User: What chemical problem does this site on the AraC effector-binding domain-containing protein from Mycetocola zhujimingii pose for a minibinder?

Target: MTVLSPELKPLPPQVVAQVSATAPGLGPENMSPVIGPLFDRLFDDLTSAGVTPGEEALAMYEELDPDTDGAGARAYAAFPVPAATVSALGYTVTEVPGTDLAVTWVHHGVMATIGDVWEALFGWIEANGYTPVGMCREVYLVSEPLPQEEWVTELQQPVVRA

Starting binder: SNNVSIEFVMELLRDLLEEIREAPISEKNREMFIKIAEEMLQRAEDAEGDPEEARKMAYKLFRQYAKLKKRFLEVVEEEAAQ

The predicted pose of the binder on its target:
């Protein structure tokens, strides 16, 4: 059994261009069909506008209430962009807030297992006296065009002490 | 301003395919790199006849080419060290 050894660190604020879409719920079967097309659309819109997307793509996820929100989850796709970048019809430029403290873990390999890693990370967070705040984040350090077995993803969960 | 044409990216991919085929790496890694590069070349060829799609695809593929070549060279060095 592999024991997680997450890192605790601050996260700086970051200017991104982002788009989002809803999905029936969290989990890779619901998120995978949504997040890929979002990144593709965002990349095309940024480059058509002459904006160079940053190298480290960022995804964020939030759980929604189907009864009040009409959907079970929302996925955000984002690229870092220069601070002077302006919003356009196809994307919003905004600041992903910094945090004083986040629990982070570097995942190697396929995305299909990342949900289990998140569950273990949330268990670690609770067991070690922290409370999650805000949306979880995934930073894709190594991804396409390489096969997923080569991928490297940093999972980031902002926290406060419980 | 974008100075990268789809024809230039296709030439880069063809050159990379030759390098992969000649490299002293395992057959498993060779097959992986060839598959990726050939798929990228096919996407470039599919976009070549439409100027707007060719421009968008050239930028995307050039960025992906840089990542693929970097990983390929890393693997060549890793296997040489074994």

Expert: The binder must cover nonpolar patches while accommodating nearby acids and exposed backbone. On the target, helical Phe43 and Thr47 lie near a loop containing Pro53, Gly54 and Glu55, while another loop presents Pro145, Leu146 and Pro147. The binder meets them with its second and third helices. All structures and outcomes here are computed, and none of these binders has been made or assayed.

User: With the starting binder as the template, what does p.Arg63Lys+p.Leu68Val do?

Expert: In the binder's third helix, Arg63 rests on the target's Phe43 and Pro53 and hydrogen-bonds to the backbone of Pro53 and Gly54, while Leu68 grazes Pro145 and Leu146. The variant ranks far worse, with no reliable binding arrangement predicted. Lysine lacks arginine's flat, multi-donor tip, and valine is shorter than leucine, but the pair doesn't separate their effects.

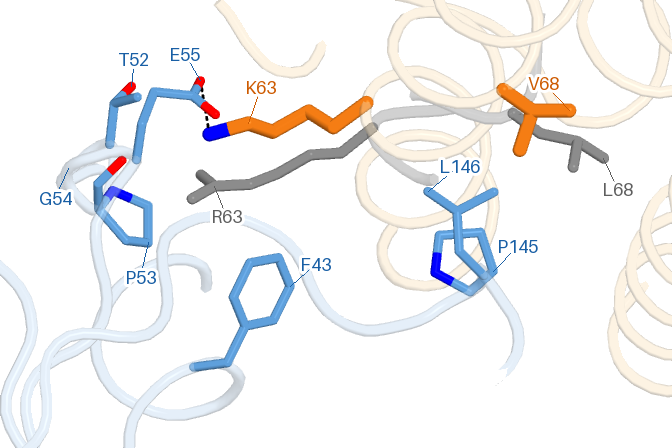
The p.Arg63Lys+p.Leu68Val substitutions near target Phe43, Pro53, Gly54, Pro145 and Leu146, with old side chains gray, new ones orange and target residues blue. The close-ups each come from a single predicted structure, whose polar contacts are dashed; some don't hold up in repeat predictions, and the text doesn't count them.

User: How about p.Asn2Leu?

Expert: Asn2, in the binder's N-terminal loop, has no persistent contact with the target. The predicted effect is neutral, so the template stays. Leucine finds no lasting partner either, which probably explains the indifference.

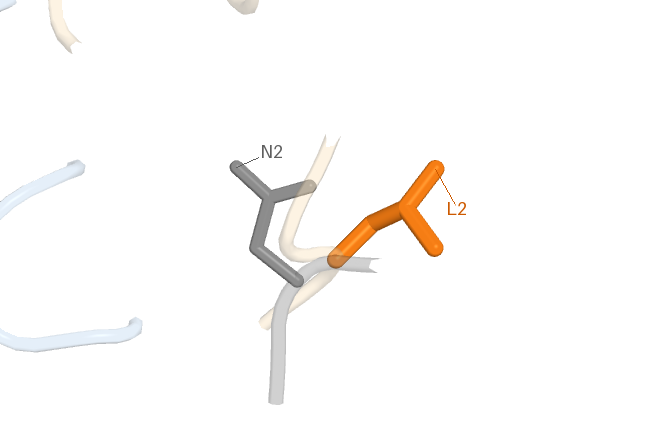
The p.Asn2Leu substitution, with no target residue near enough to draw.

User: And p.Arg55His+p.Lys60Gln?

Expert: Both sit in the third helix. Arg55 brushes the target's Ser48, while Lys60 lies against Phe43 and forms a salt bridge with Asp44. This variant is computed to be strongly unfavorable, and the binder cannot be placed with confidence. Losing two positive charges beside an acidic surface may matter, though neither substitution can be blamed individually.

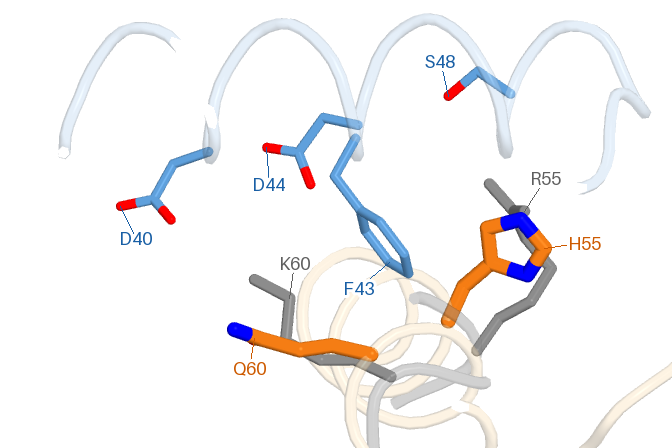
The p.Arg55His+p.Lys60Gln substitutions beside target Asp40, Phe43, Asp44 and Ser48.

User: What if only the arginine near the target's Ser48 changes, as p.Arg55Glu?

Expert: That ranks worse. Glutamate keeps no steady contact with the target. Since the original touch is so light, the likelier cause is electrostatic: a negative charge replaces a positive one near an acidic partner.

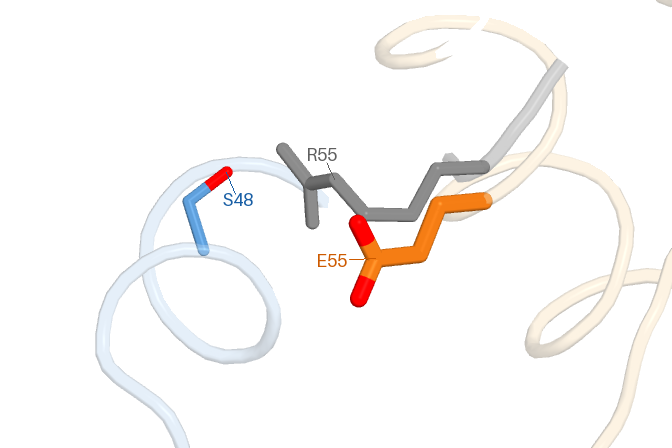
The p.Arg55Glu substitution with target Ser48.

User: What happens with p.Arg71Gln?

Expert: Farther along the third helix, Arg71 leans on the target's Leu146 and pairs with Glu150. The predicted effect is strongly negative, and no dependable model of the complex emerges. Shorter, neutral glutamine presumably cannot supply the same combination of reach, packing and charge.

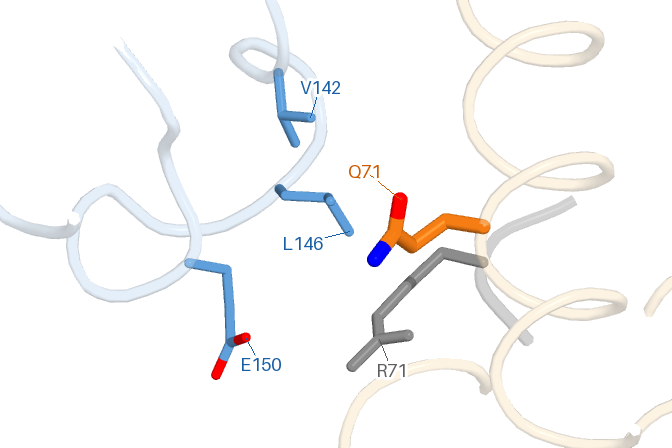
The p.Arg71Gln substitution near target Val142, Leu146 and Glu150.

User: How does p.Leu68Thr fare?

Expert: Leu68 only skims the target's Pro145 and Leu146. The variant ranks worse. Threonine retains a faint touch on Pro145 alone, and the binder's Lys67 stops packing on that proline. A small, polar side chain branched at its beta carbon may support this stretch of helix less well.

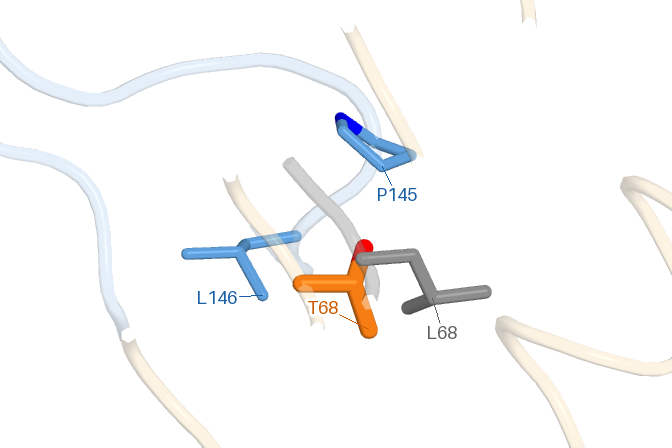
The p.Leu68Thr substitution beside target Pro145 and Leu146.

User: What about p.Ile36Val?

Expert: Ile36, in the binder's second helix, nestles against the target's Pro145 and Leu146. The substitution is computed to be favorable and enters the template. Valine keeps Pro145 but gives up Leu146. Slightly less bulk may let the loop sit more comfortably, though the contacts alone don't explain the gain.

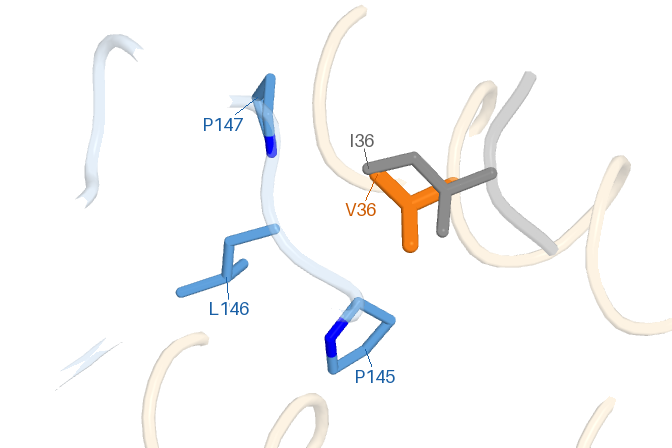
The p.Ile36Val substitution with target Pro145, Leu146 and Pro147.

User: On that template, what does p.Lys60Pro do?

Expert: Lys60 contacts the target's Phe43 and bridges to Asp44. The predicted effect is negative. Proline still meets Phe43, but that salt bridge disappears, as does the one from binder Arg71 to target Glu150. The binder's Met32 gains packing on Leu146 and its Lys70 pairs with Glu55, evidently without compensating. Proline has no backbone amide hydrogen and may distort the helix.

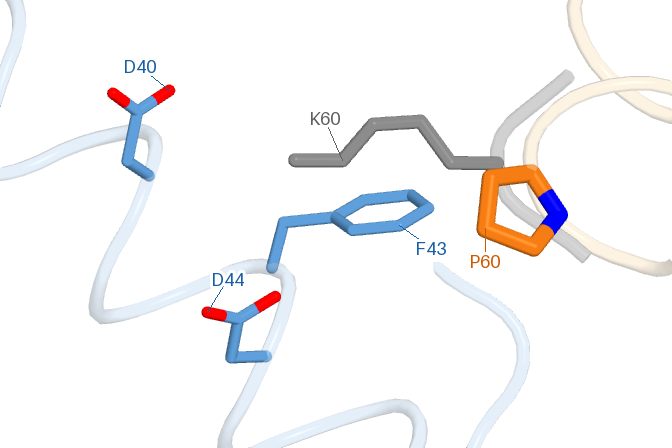
The p.Lys60Pro substitution near target Asp40, Phe43 and Asp44.

User: And its neighbor, with p.Tyr59Ile?

Expert: Tyr59 lies across Phe43 and Thr47 on the target's helix. This variant ranks better and becomes the template. Isoleucine touches both residues, although the binder's Lys60 loses its bridge to Asp44 and its Arg63 stops packing on Pro53. A compact hydrophobic group may simply fit better, and that bridge appears dispensable.

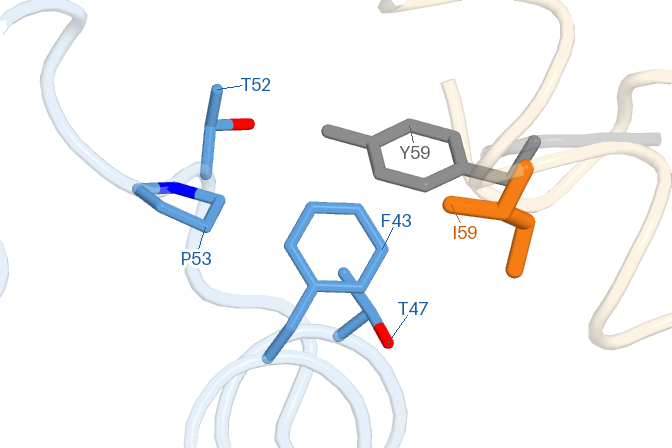
The p.Tyr59Ile substitution with target Phe43, Thr47, Thr52 and Pro53.

User: What comes of p.Arg63Asn?

Expert: Arg63 now rests on the target's Phe43 and hydrogen-bonds to the backbone of Pro53 and Gly54. The variant ranks about level, leaving the template unchanged. Asparagine keeps only Phe43, while the binder's Met32 picks up Leu146 and its Lys70 bridges to Glu55. Those gains may offset the lost hydrogen bonds.

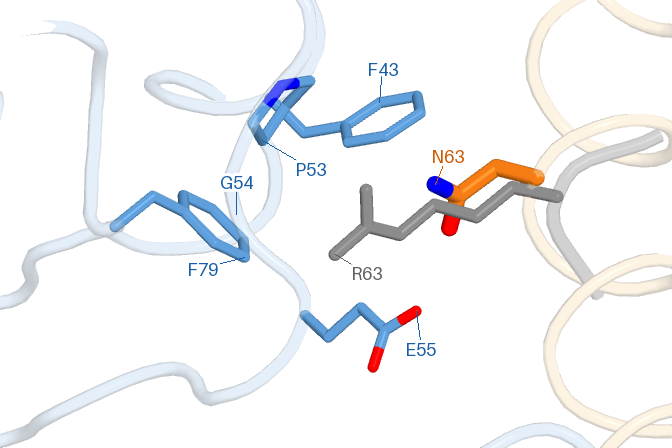
The p.Arg63Asn substitution among target Phe43, Pro53, Gly54, Glu55 and Phe79.

User: How about p.Met40Arg?

Expert: Met40, in the second helix, sits against the target's Pro145. The substitution is computed to be unfavorable. Arginine still reaches that proline, and the binder's Arg63 and Lys67 gain packing on Pro53 and Pro145, respectively. The cost may come from placing a charge against a nonpolar ring without a salt-bridge partner.

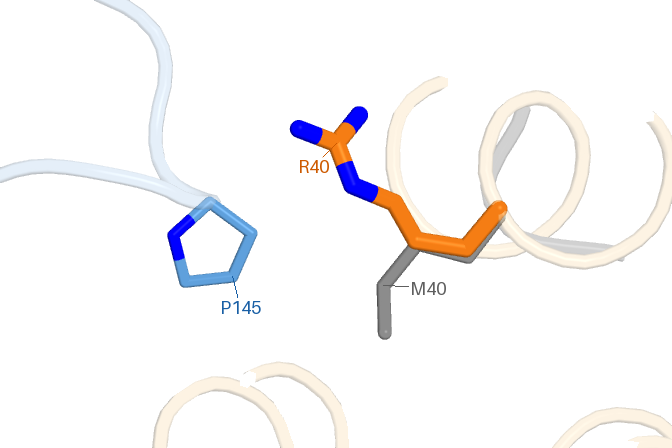
The p.Met40Arg substitution beside target Pro145.

User: Where does p.Leu68Ile land?

Expert: Leu68 is still in glancing contact with the target's Pro145 and Leu146. The variant ranks worse. Isoleucine just grazes Pro145. Elsewhere, binder Arg55 hydrogen-bonds to the Thr47 backbone, binder Lys56 bridges to Asp44 and binder Arg63 packs on Glu55. All three replacements tried at 68 are beta-branched, suggesting that leucine's shape or helix preference matters beyond hydrophobicity.

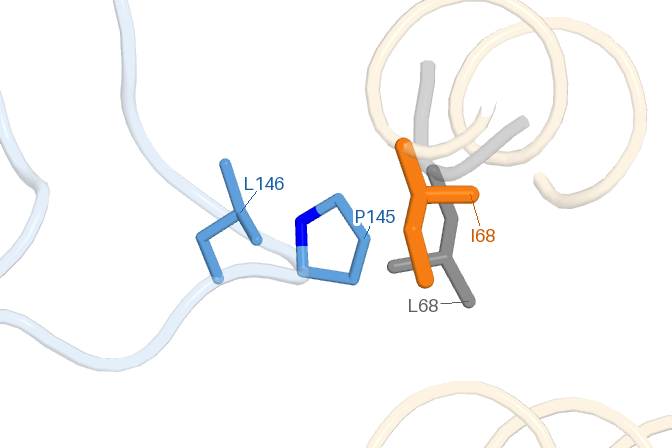
The p.Leu68Ile substitution with target Pro145 and Leu146.

User: What does p.Phe8Glu+p.Gln64Leu do?

Expert: Phe8, in the first helix, has no regular target contact, while Gln64, in the third, touches the target's Pro145. The predicted effect is positive, and both join the template. Glu8 stays clear of the interface, and Leu64 covers Glu144 as well as Pro145. The binder's Leu68 now packs on Pro145, and its Lys67 hydrogen-bonds to the Glu55 backbone. Better nonpolar coverage of the proline is a plausible reason, but neither substitution is examined alone.

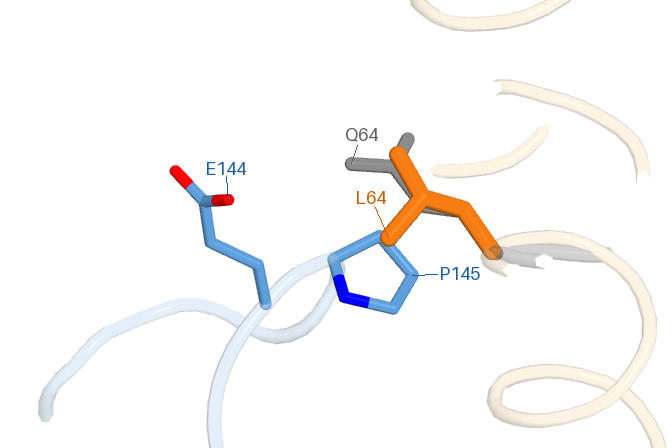
The p.Gln64Leu substitution near target Glu144 and Pro145.

User: And p.Arg63Tyr?

Expert: In this template, Arg63 contacts the target's Phe43 and Pro53 and hydrogen-bonds to the backbone of Pro53 and Gly54. The variant ranks better and is carried forward. Tyrosine packs on both rings and keeps the Gly54 bond. The binder's Lys67 trades its backbone bond with Glu55 for packing there, plus hydrogen bonds to Ser143 and the Glu144 backbone. A rigid ring with a polar tip seems to suit this mix of nonpolar surface and exposed backbone.

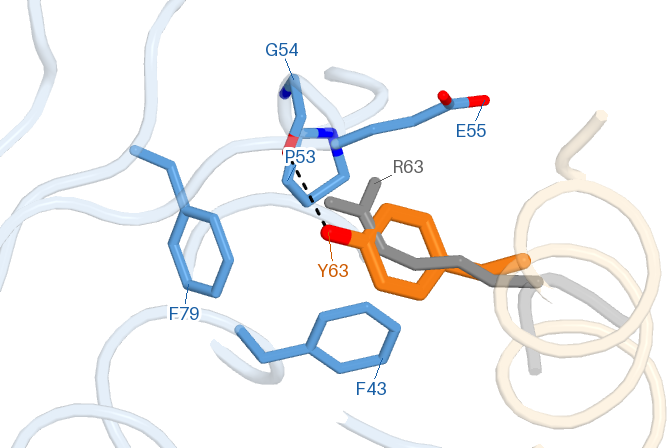
The p.Arg63Tyr substitution among target Phe43, Pro53, Gly54, Glu55 and Phe79.

User: What about p.Tyr63Leu?

Expert: Tyr63 spans the target's Phe43 and Pro53 and bonds to the Gly54 backbone. The substitution is computed to be strongly unfavorable. Leucine retains only Phe43. The binder's Lys67 returns to the Glu55 backbone, abandoning its bonds to Ser143 and Glu144, and its Asn2 loses a bond to the Thr47 backbone. Since asparagine is tolerated earlier with only the Phe43 contact, leucine's lack of a polar group may matter alongside its shorter reach.

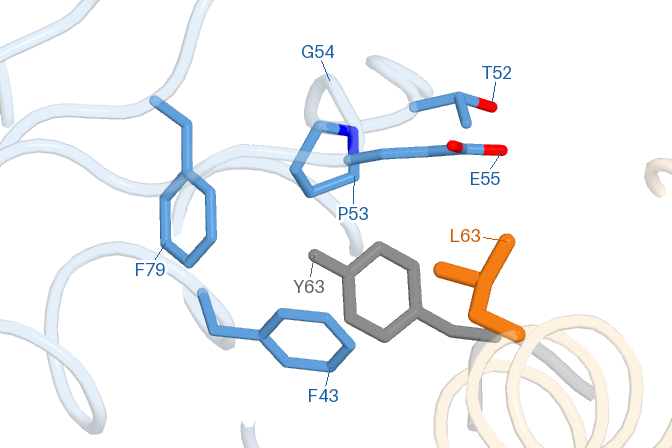
The p.Tyr63Leu substitution near target Phe43, Thr52, Pro53, Gly54, Glu55 and Phe79.

User: Which design comes out best overall?

Expert: The template carrying p.Phe8Glu+p.Ile36Val+p.Tyr59Ile+p.Arg63Tyr+p.Gln64Leu ranks far better than the start, and its interface is predicted with confidence.

Final binder: SNNVSIEEVMELLRDLLEEIREAPISEKNREMFIKVAEEMLQRAEDAEGDPEEARKMAIKLFYLYAKLKKRFLEVVEEEAAQ

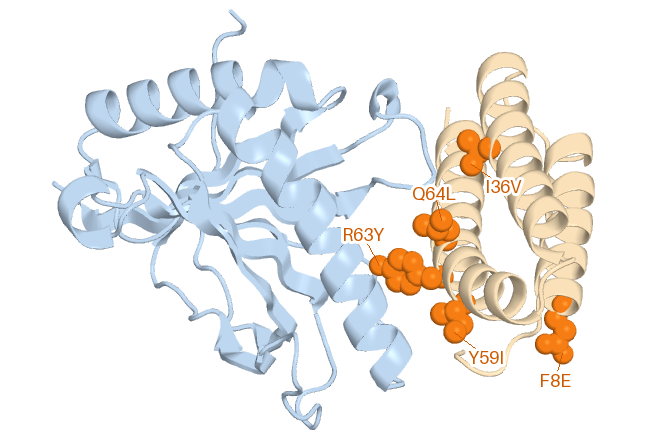
The final complex, with the target pale blue, the binder pale orange and side chains that differ from the start as orange spheres.

User: So what does this target want from a binder?

Expert: The predictions favor nonpolar side chains around the target's Pro145, supplied by binder Val36, Met40, Leu64 and Leu68, with Met32 covering Leu146 and Pro147. At the other patch, they favor compact Ile59 against target Thr47, Lys60 against Phe43, and Tyr63 joining ring packing with a hydrogen bond to the Gly54 backbone.

Long, basic side chains complete the modelled interface. Binder Lys67 bonds to target Ser143 and the Glu144 backbone, Lys70 pairs with Glu55, and Arg71 lies on Val142 and Leu146, though its original bridge to Glu150 is absent from the final model.

On the binder, the predictions argue against an acid at 55, proline at 60, arginine at 40, leucine at 63, beta-branching at 68 and glutamine at 71. Extra contacts alone are a poor guide, since several variants gain them and still rank worse.